# Fitting a helical minibinder to a TonB domain protein

The target, a TonB C-terminal domain-containing protein from Flavobacteriaceae, poses a problem of mixed chemistry. Its site has aromatic rings interspersed with charged side chains, beside a largely hydrophobic helix. A binder has to cover nonpolar surface while compensating any charges it pulls out of water.

Target sequence: MKLKLIYLTFIIGFLNISIVHSQADLKLAKKKNGKTVHFTMVDKTPFENDCDGESDDKERTKCLEKSLRDEILTLIEKDYEYSGEMYVWFTVDKKGNVTDIATKGFPSAPDFEKDIKKAVMELKLTKSTYRNRKANVRCYTRVLPEIISPKK

The starting binder has 64 residues, arranged as two helices joined by a loop.

Starting sequence: SKAEEIMDVLQALFQEAMDYRELLLNAEDDEEEDEEEDEEELQAAYQYMLDMMTDFIERYVLNQ

The predicted pose of the binder on its target:
Amino acid sequence: MKLKLIYLTFIIGFLNISIVHSQADLKLAKKKNGKTVHFTMVDKTPFENDCDGESDDKERTKCLEKSLRDEILTLIEKDYEYSGEMYVWFTVDKKGNVTDIATKGFPSAPDFEKDIKKAVMELKLTKSTYRNRKANVRCYTRVLPEIISPKK
Amino acid sequence: SKAEEIMDVLQALFQEAMDYRELLLNAEDDEEEDEEEDEEELQAAYQYMLDMMTDFIERYVLNQ
């Protein structure tokens, strides 16, 4: 009980401090590909989905994550016995190419993560727009415990 | 320990939010970019990551 409350309080406090600090201490660093837009904000995502029918923002986001997750898992040939939660991030640049792939598993699963990264590189992706302009897009998804057999 | 593994995941989720923010704020010299777009996109990314962290905390910290 108390340990769980301490974790929650710490995380909430840490996030708030970071948000305020970031706003006050803006710093330009060199960026190769320009501005990056969150995948939930773009006019069309760089990956295929059937999520246009979702009117609720939270349900649409879940639909988008599922579409990405399903495609990634379809591209992985090896069967993994993974009962954890796997986070996957990547950027699709203005040309439709994948960059900046990251994974984090709970628990860690280095072989699974390696194959996920290979699958992300093989995704069928398109160029995205934001407010009718070409955009780099940061995409996110999760592989959840009930989805551990990617071959089928 | 489980506590260390949980904190490691939360730190990674938070670090991704900070890395995204650096990418967004460092989008210089793409001409015709709007600073209002930067604030909206930053807020969306932080809210998404906060929701993701909240979901993880609820699943593995509060429901244990």

All structures and binding outcomes here are computed predictions, and none comes from an assay. Each mutant is built on the running best and compared with it. Residues belong to the binder unless identified as the target's.

## 1. A3S/L13S/L62Y

In helix 1, L13 rests against target Y87 and W89, while A3 has no steady partner; neither does L62 in helix 2. The mutant ranks worse than the start and cannot be placed reliably on the target. Removing leucine from an aromatic surface is a plausible cause, though its effect is not isolated.

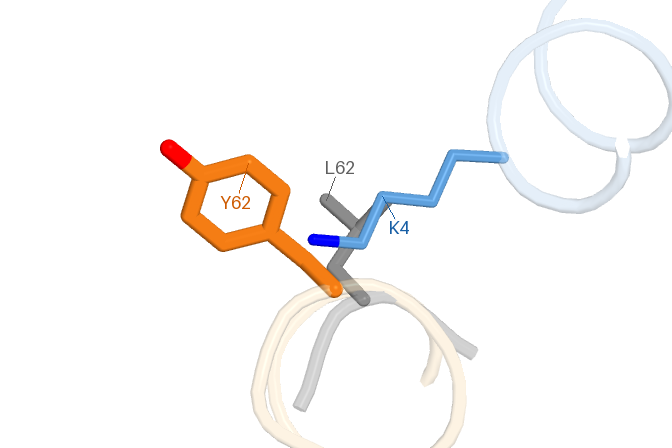
L62Y is shown near target K4, with the old side chain gray, the new one orange and the target's residues blue. Each close-up shows one of several predicted models, with close polar atoms joined by dashes; only those that persist from model to model count as bonds in the text.

## 2. M7Y/F14T/M52Q

M7 makes no lasting contact, binder F14 meets the target helix at F14, L15 and S18, and M52 in helix 2 lies against target Y87 and R142. This combination also ranks worse, and its binding geometry is uncertain. Polar glutamine may suit the target's tyrosine less well than methionine does, but any of the substitutions could contribute.

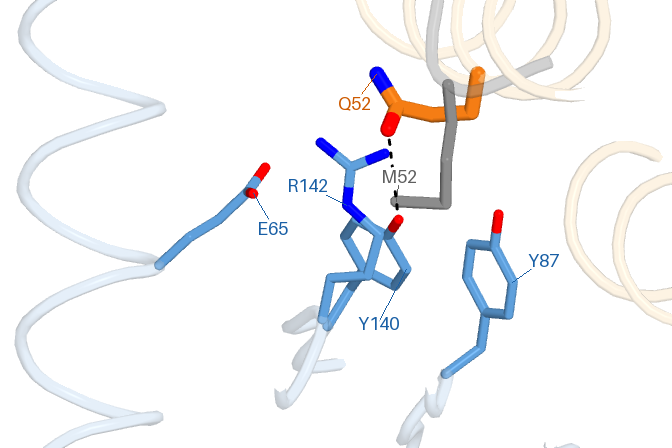
M52Q is shown with target E65, Y87, Y140 and R142.

## 3. L10W/Y48N

L10 has no regular partner. Y48, in helix 2, nestles among target H38, F39, T61, E65 and Y140 and hydrogen-bonds to that glutamate. The pair ranks worse, with no dependable pose. Asparagine is probably too short to fill the tyrosine's space and reach its partner, although the added tryptophan may also interfere.

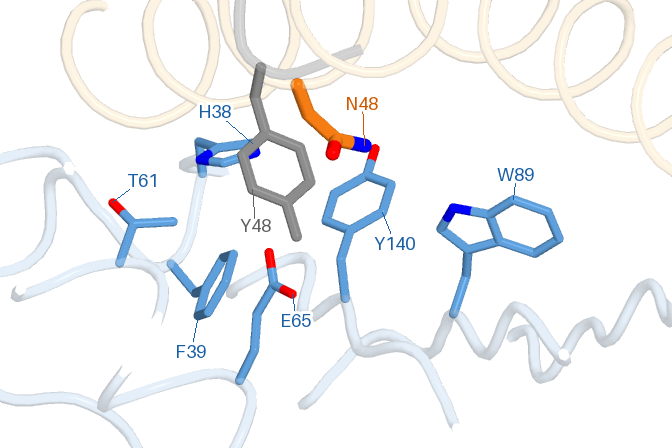
Y48N is laid onto the earlier pose, among target H38, F39, T61, E65 and Y140.

## 4. D55L

D55 in helix 2 forms a salt bridge with target R142. Leucine here ranks worse. The model offers no trustworthy new contacts, but this lone substitution ties the decline to position 55. The likely reason is that leucine cannot balance the arginine's charge.

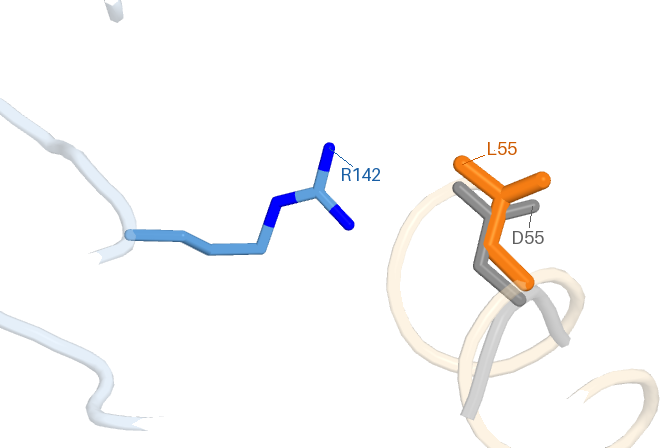
D55L is shown beside target R142.

## 5. E40Y/R59K/Y60K

Along helix 2, E40 lacks a steady contact, R59 pairs with target E85 near the like charge of target R142, and Y60 hydrogen-bonds to target E85 while touching target F106. The result ranks worse, so the start remains the running best. No clear pose emerges. Lysine retains arginine's charge but may fail to reproduce its hydrogen-bonding geometry.

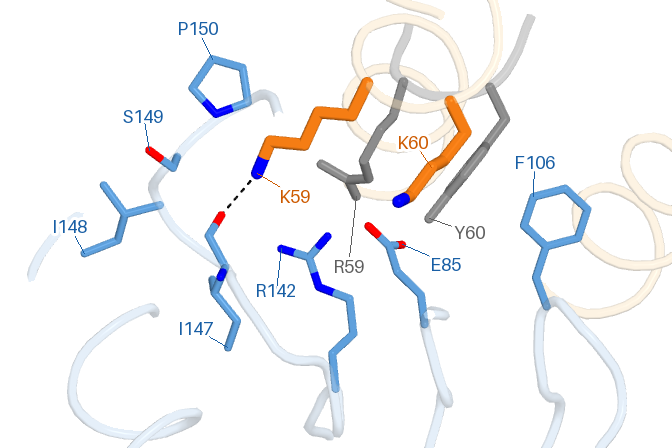
Y60K and R59K are shown with target E85, F106 and R142.

## 6. L24F/A27G/D38Q

These positions lie in and around the binder's loop. L24 grazes target T36, A27 leans on target K35, and D38 forms a salt bridge with the same lysine. The mutant ranks far better and becomes the running best.

F24 now lies against target K35, which G27 and Q38 only brush. The binder shifts, E41 gains a salt bridge to target R131, and M53 reaches target I11. A more flexible glycine loop might let the helices settle differently, but the improvement belongs to all three substitutions as a set.

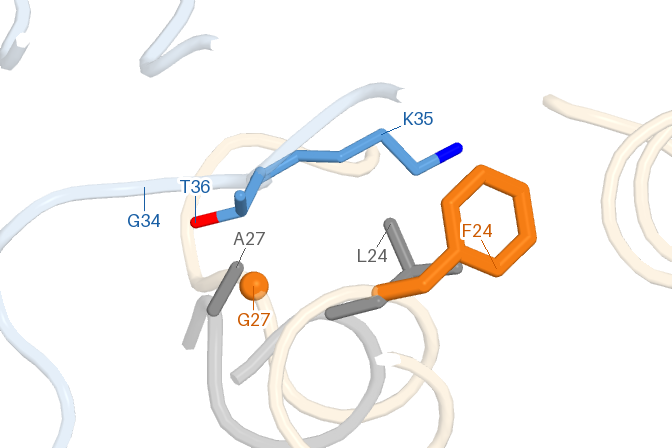
A27G and L24F are shown beside target G34, K35 and T36.

## 7. F24L/Y60N

F24 touches target K35, while Y60 contacts target F106 and hydrogen-bonds to target E85. Changing both gives a design that ranks better, and it is carried forward.

The restored L24 still meets target K35, so phenylalanine appears dispensable. N60 keeps the hydrogen bond and the contact with target F106, suggesting that a small amide suffices there. Elsewhere, E16 gains a hydrogen bond to target W89, Y20 gains one to the backbone of target T36, and E41 switches its salt bridge from target R131 to target K35. Neither substitution can be credited alone.

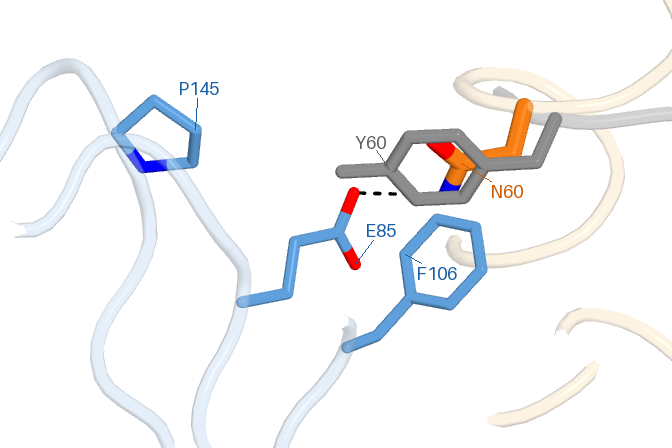
Y60N is shown with target E85, F106 and P145.

## 8. E41V

E41 in helix 2 pairs with target K35, touches target M41 and Y130, and hydrogen-bonds to that tyrosine. Valine ranks better and joins the running best.

V41 sits against target V37, M41 and Y130. These neighbors offer mostly nonpolar surface, so valine probably fits without the cost of stripping water from a carboxylate. A salt bridge does not always repay that cost.

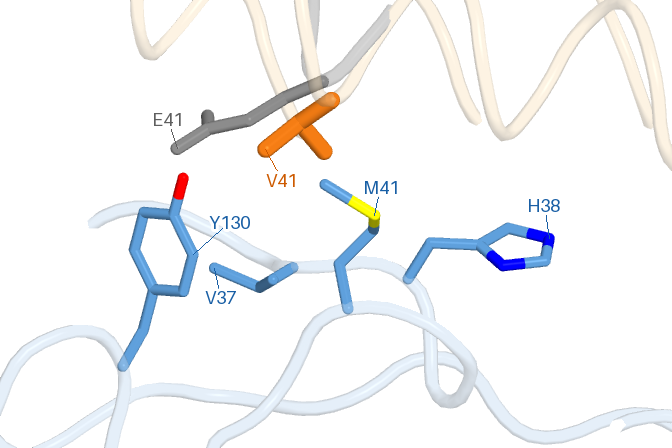
E41V is shown among target V37, H38, M41 and Y130, with the old binder laid onto the new pose.

## 9. F14S/F56M

Binder F14 contacts target F14, L15 and S18, and F56 covers target E85, Y87 and F106. The ranking is essentially unchanged, and neither substitution is kept.

S14 only skims target L15, whereas M56 still reaches target Y87 and F106. Methionine seems an adequate nonpolar replacement, and the ring at position 14 may matter less than its contacts suggest.

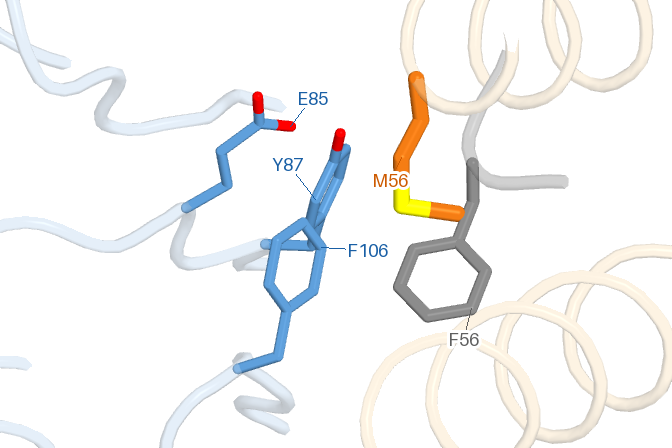
F56M is shown against target E85, Y87 and F106.

## 10. R59V/L62A

In the running best, R59 forms a salt bridge with target E85, hydrogen-bonds to target Y87 and touches target L144. L62 rests on target K4. This mutant ranks far worse.

V59 hardly reaches target E85, A62 has no steady partner, and the salt bridge from D51 to target K58 disappears. Losing arginine's reach and polar bonds is the likeliest explanation, though L62A may contribute.

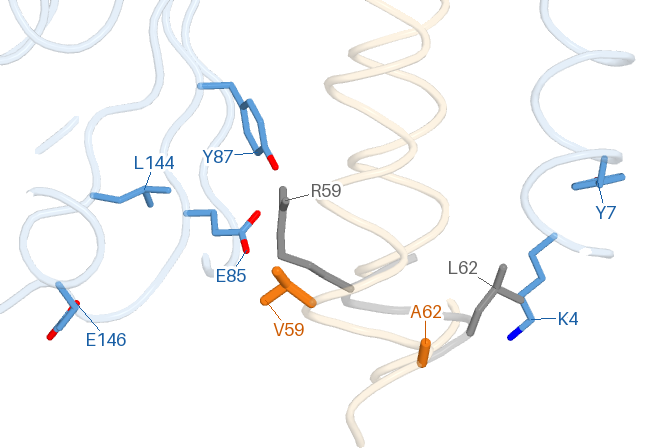
R59V and L62A are shown with target K4, Y7, E85, Y87 and L144.

## 11. E16A/L23M

In helix 1, E16 hydrogen-bonds to target W89 and Y140 and pairs with target R138, while L23 lies against target T36 and R138. The new design ranks worse.

A16 retains only nonpolar contact with target W89. M23 keeps leucine's neighbors and adds target D100. The missing glutamate network is therefore the more obvious suspect, although the two effects are not separated.

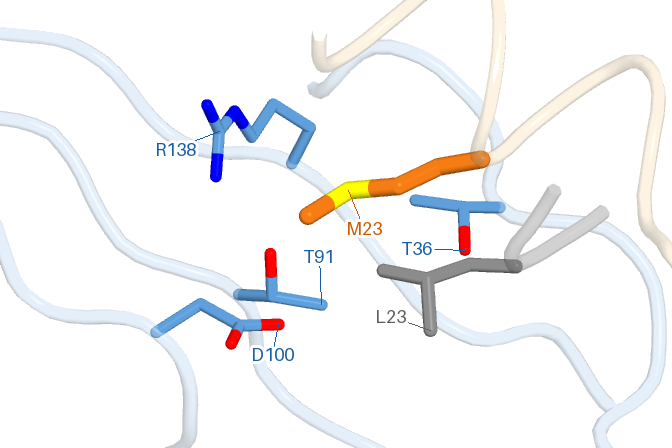
L23M is shown with target T36, T91, D100 and R138.

## 12. L62D

L62, near the end of helix 2, touches target K4. Aspartate ranks about level with it, so leucine stays.

D62 makes only glancing contact with target L3 and K4, without a salt bridge. The pairing of D51 with target K58 is lost again, at no evident cost. This tolerance strengthens the inference that R59V drives the decline in mutant 10.

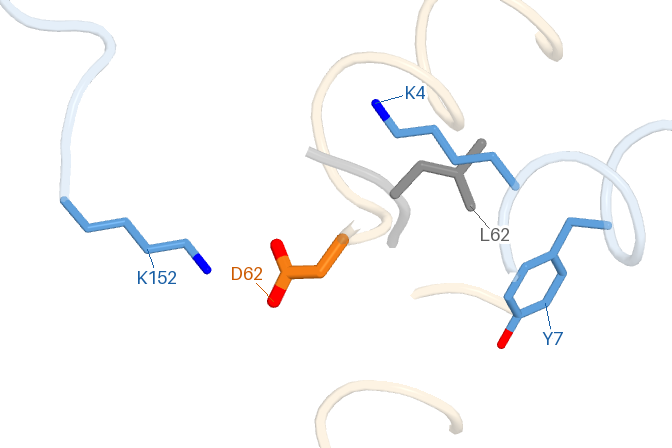
L62D is shown near target K4, Y7 and K152.

## 13. E22Q/N26L/G27Q

Toward the end of helix 1, E22 contacts target L26, and N26 brushes target L26, A29, K30 and K31. G27 in the loop grazes target G34 and K35. Together the substitutions rank worse.

Q22 keeps its neighbor, binder L26 meets target L26, K27 and K30 and gains a backbone hydrogen bond to the last, and Q27 rests on target K35. These closer contacts do not explain the decline. Lost loop flexibility may matter, as may V41 parting from target M41.

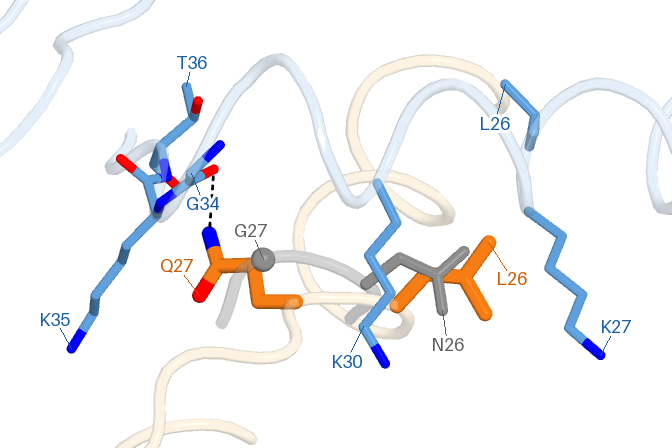
N26L and G27Q are shown near target L26, K27, K30 and K35, with the old binder laid onto the new pose.

## 14. L13F/F14E/E16D

L13 touches target Y87 and W89, binder F14 meets the target helix, and E16 bonds to target W89, R138 and Y140. The mutant ranks worse than the running best.

F13 and D16 preserve their predecessors' partners, while E14 now lies against target F10. The contacts single out no cause. Extra bulk at 13, a charge beside the hydrophobic helix or a shorter reach at 16 could each carry a cost.

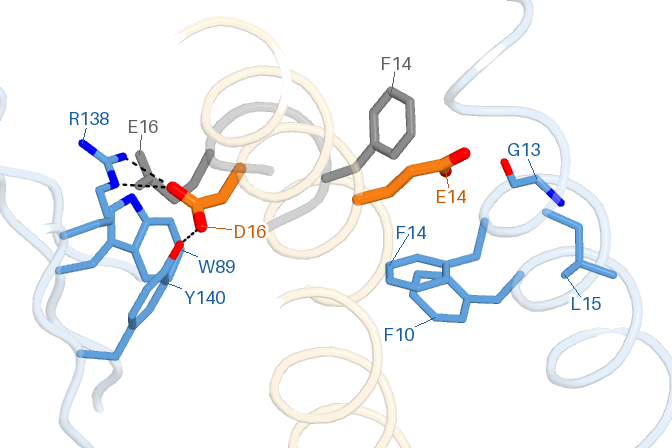
E16D and F14E are shown with target F10, F14, L15, W89, R138 and Y140.

## 15. L23Q/E37P

L23 sits against target T36 and R138, and E37, early in helix 2, forms salt bridges with target R131 and R133. The pair ranks far worse.

Q23 scarcely touches its neighbors, and P37 meets target K30 instead of the arginines. The binder shifts, and Y20 loses its packing against target V37 and H38. Lost charge pairing, poorer nonpolar contact and proline's tendency to disturb helices are all plausible contributors.

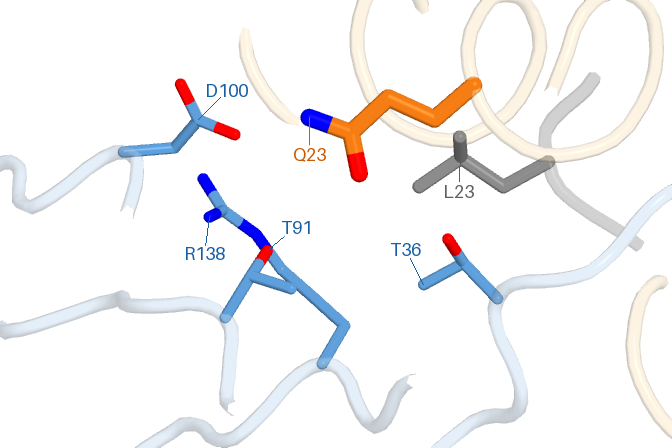
L23Q is shown with target T36, T91, D100 and R138.

## 16. F14Y/E22G/Q38D

Binder F14 lies along the target helix, E22 touches target L26, and Q38 just reaches target K35. The outcome is roughly a tie, and the running best stands.

Y14 and G22 have no steady partners, while D38 restores the salt bridge to target K35. Unless opposing effects cancel, these positions are tolerant. With mutant 7, this points indirectly to A27G as the useful part of mutant 6.

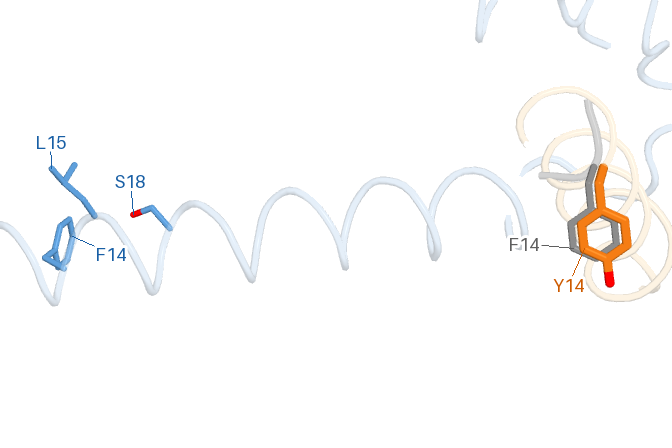
F14Y is shown beside target F14, L15 and S18.

## 17. E58D

E58 in helix 2 lies at the edge of contact with target K4. The shorter acid ranks about the same and is not adopted. D58 has no steady target contact, consistent with a peripheral position that adds little to predicted binding.

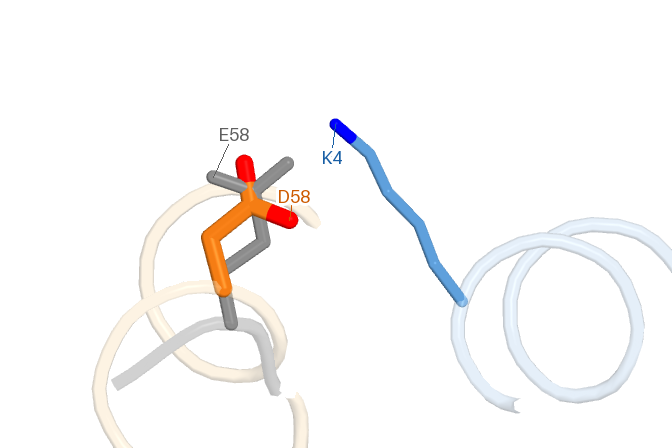
E58D is shown near target K4.

## The overall best and what the target wants

Mutant 8 is the overall best. It carries A27G/D38Q/E41V/Y60N and ranks far better than the start, with a confidently predicted interface.

Final sequence: SKAEEIMDVLQALFQEAMDYRELLLNGEDDEEEDEEEQEEVLQAAYQYMLDMMTDFIERNVLNQ

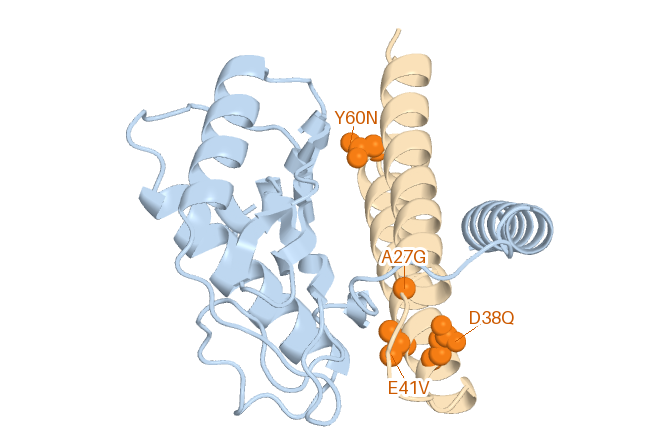
The whole final complex is shown with the target pale blue, the binder pale orange and the side chains that differ from the start as orange spheres.

The predictions favor matching each patch's chemistry. The clearest evidence supports a small hydrophobic residue at binder position 41, against target V37, M41 and Y130, and an acid at 55, opposite target R142.

Combined substitutions give less direct support to arginine at 59 for target E85 and Y87, glutamate at 16 for target W89, R138 and Y140, and an acid at 37 for target R131 and R133. They also favor leucines at 13 and 23, tyrosine at 48 and methionine at 52 against the target's strands, with glycine at 27 in the loop. Asparagine suffices at 60, methionine appears acceptable at 56, and positions 14, 22, 38, 58 and 62 tolerate some change.

The predictions argue against shortening the side chains that make the central polar bonds, putting polar residues in place of the nonpolar ones facing the strands, or introducing proline at 37. They also caution against choosing a substitution simply because it adds contacts.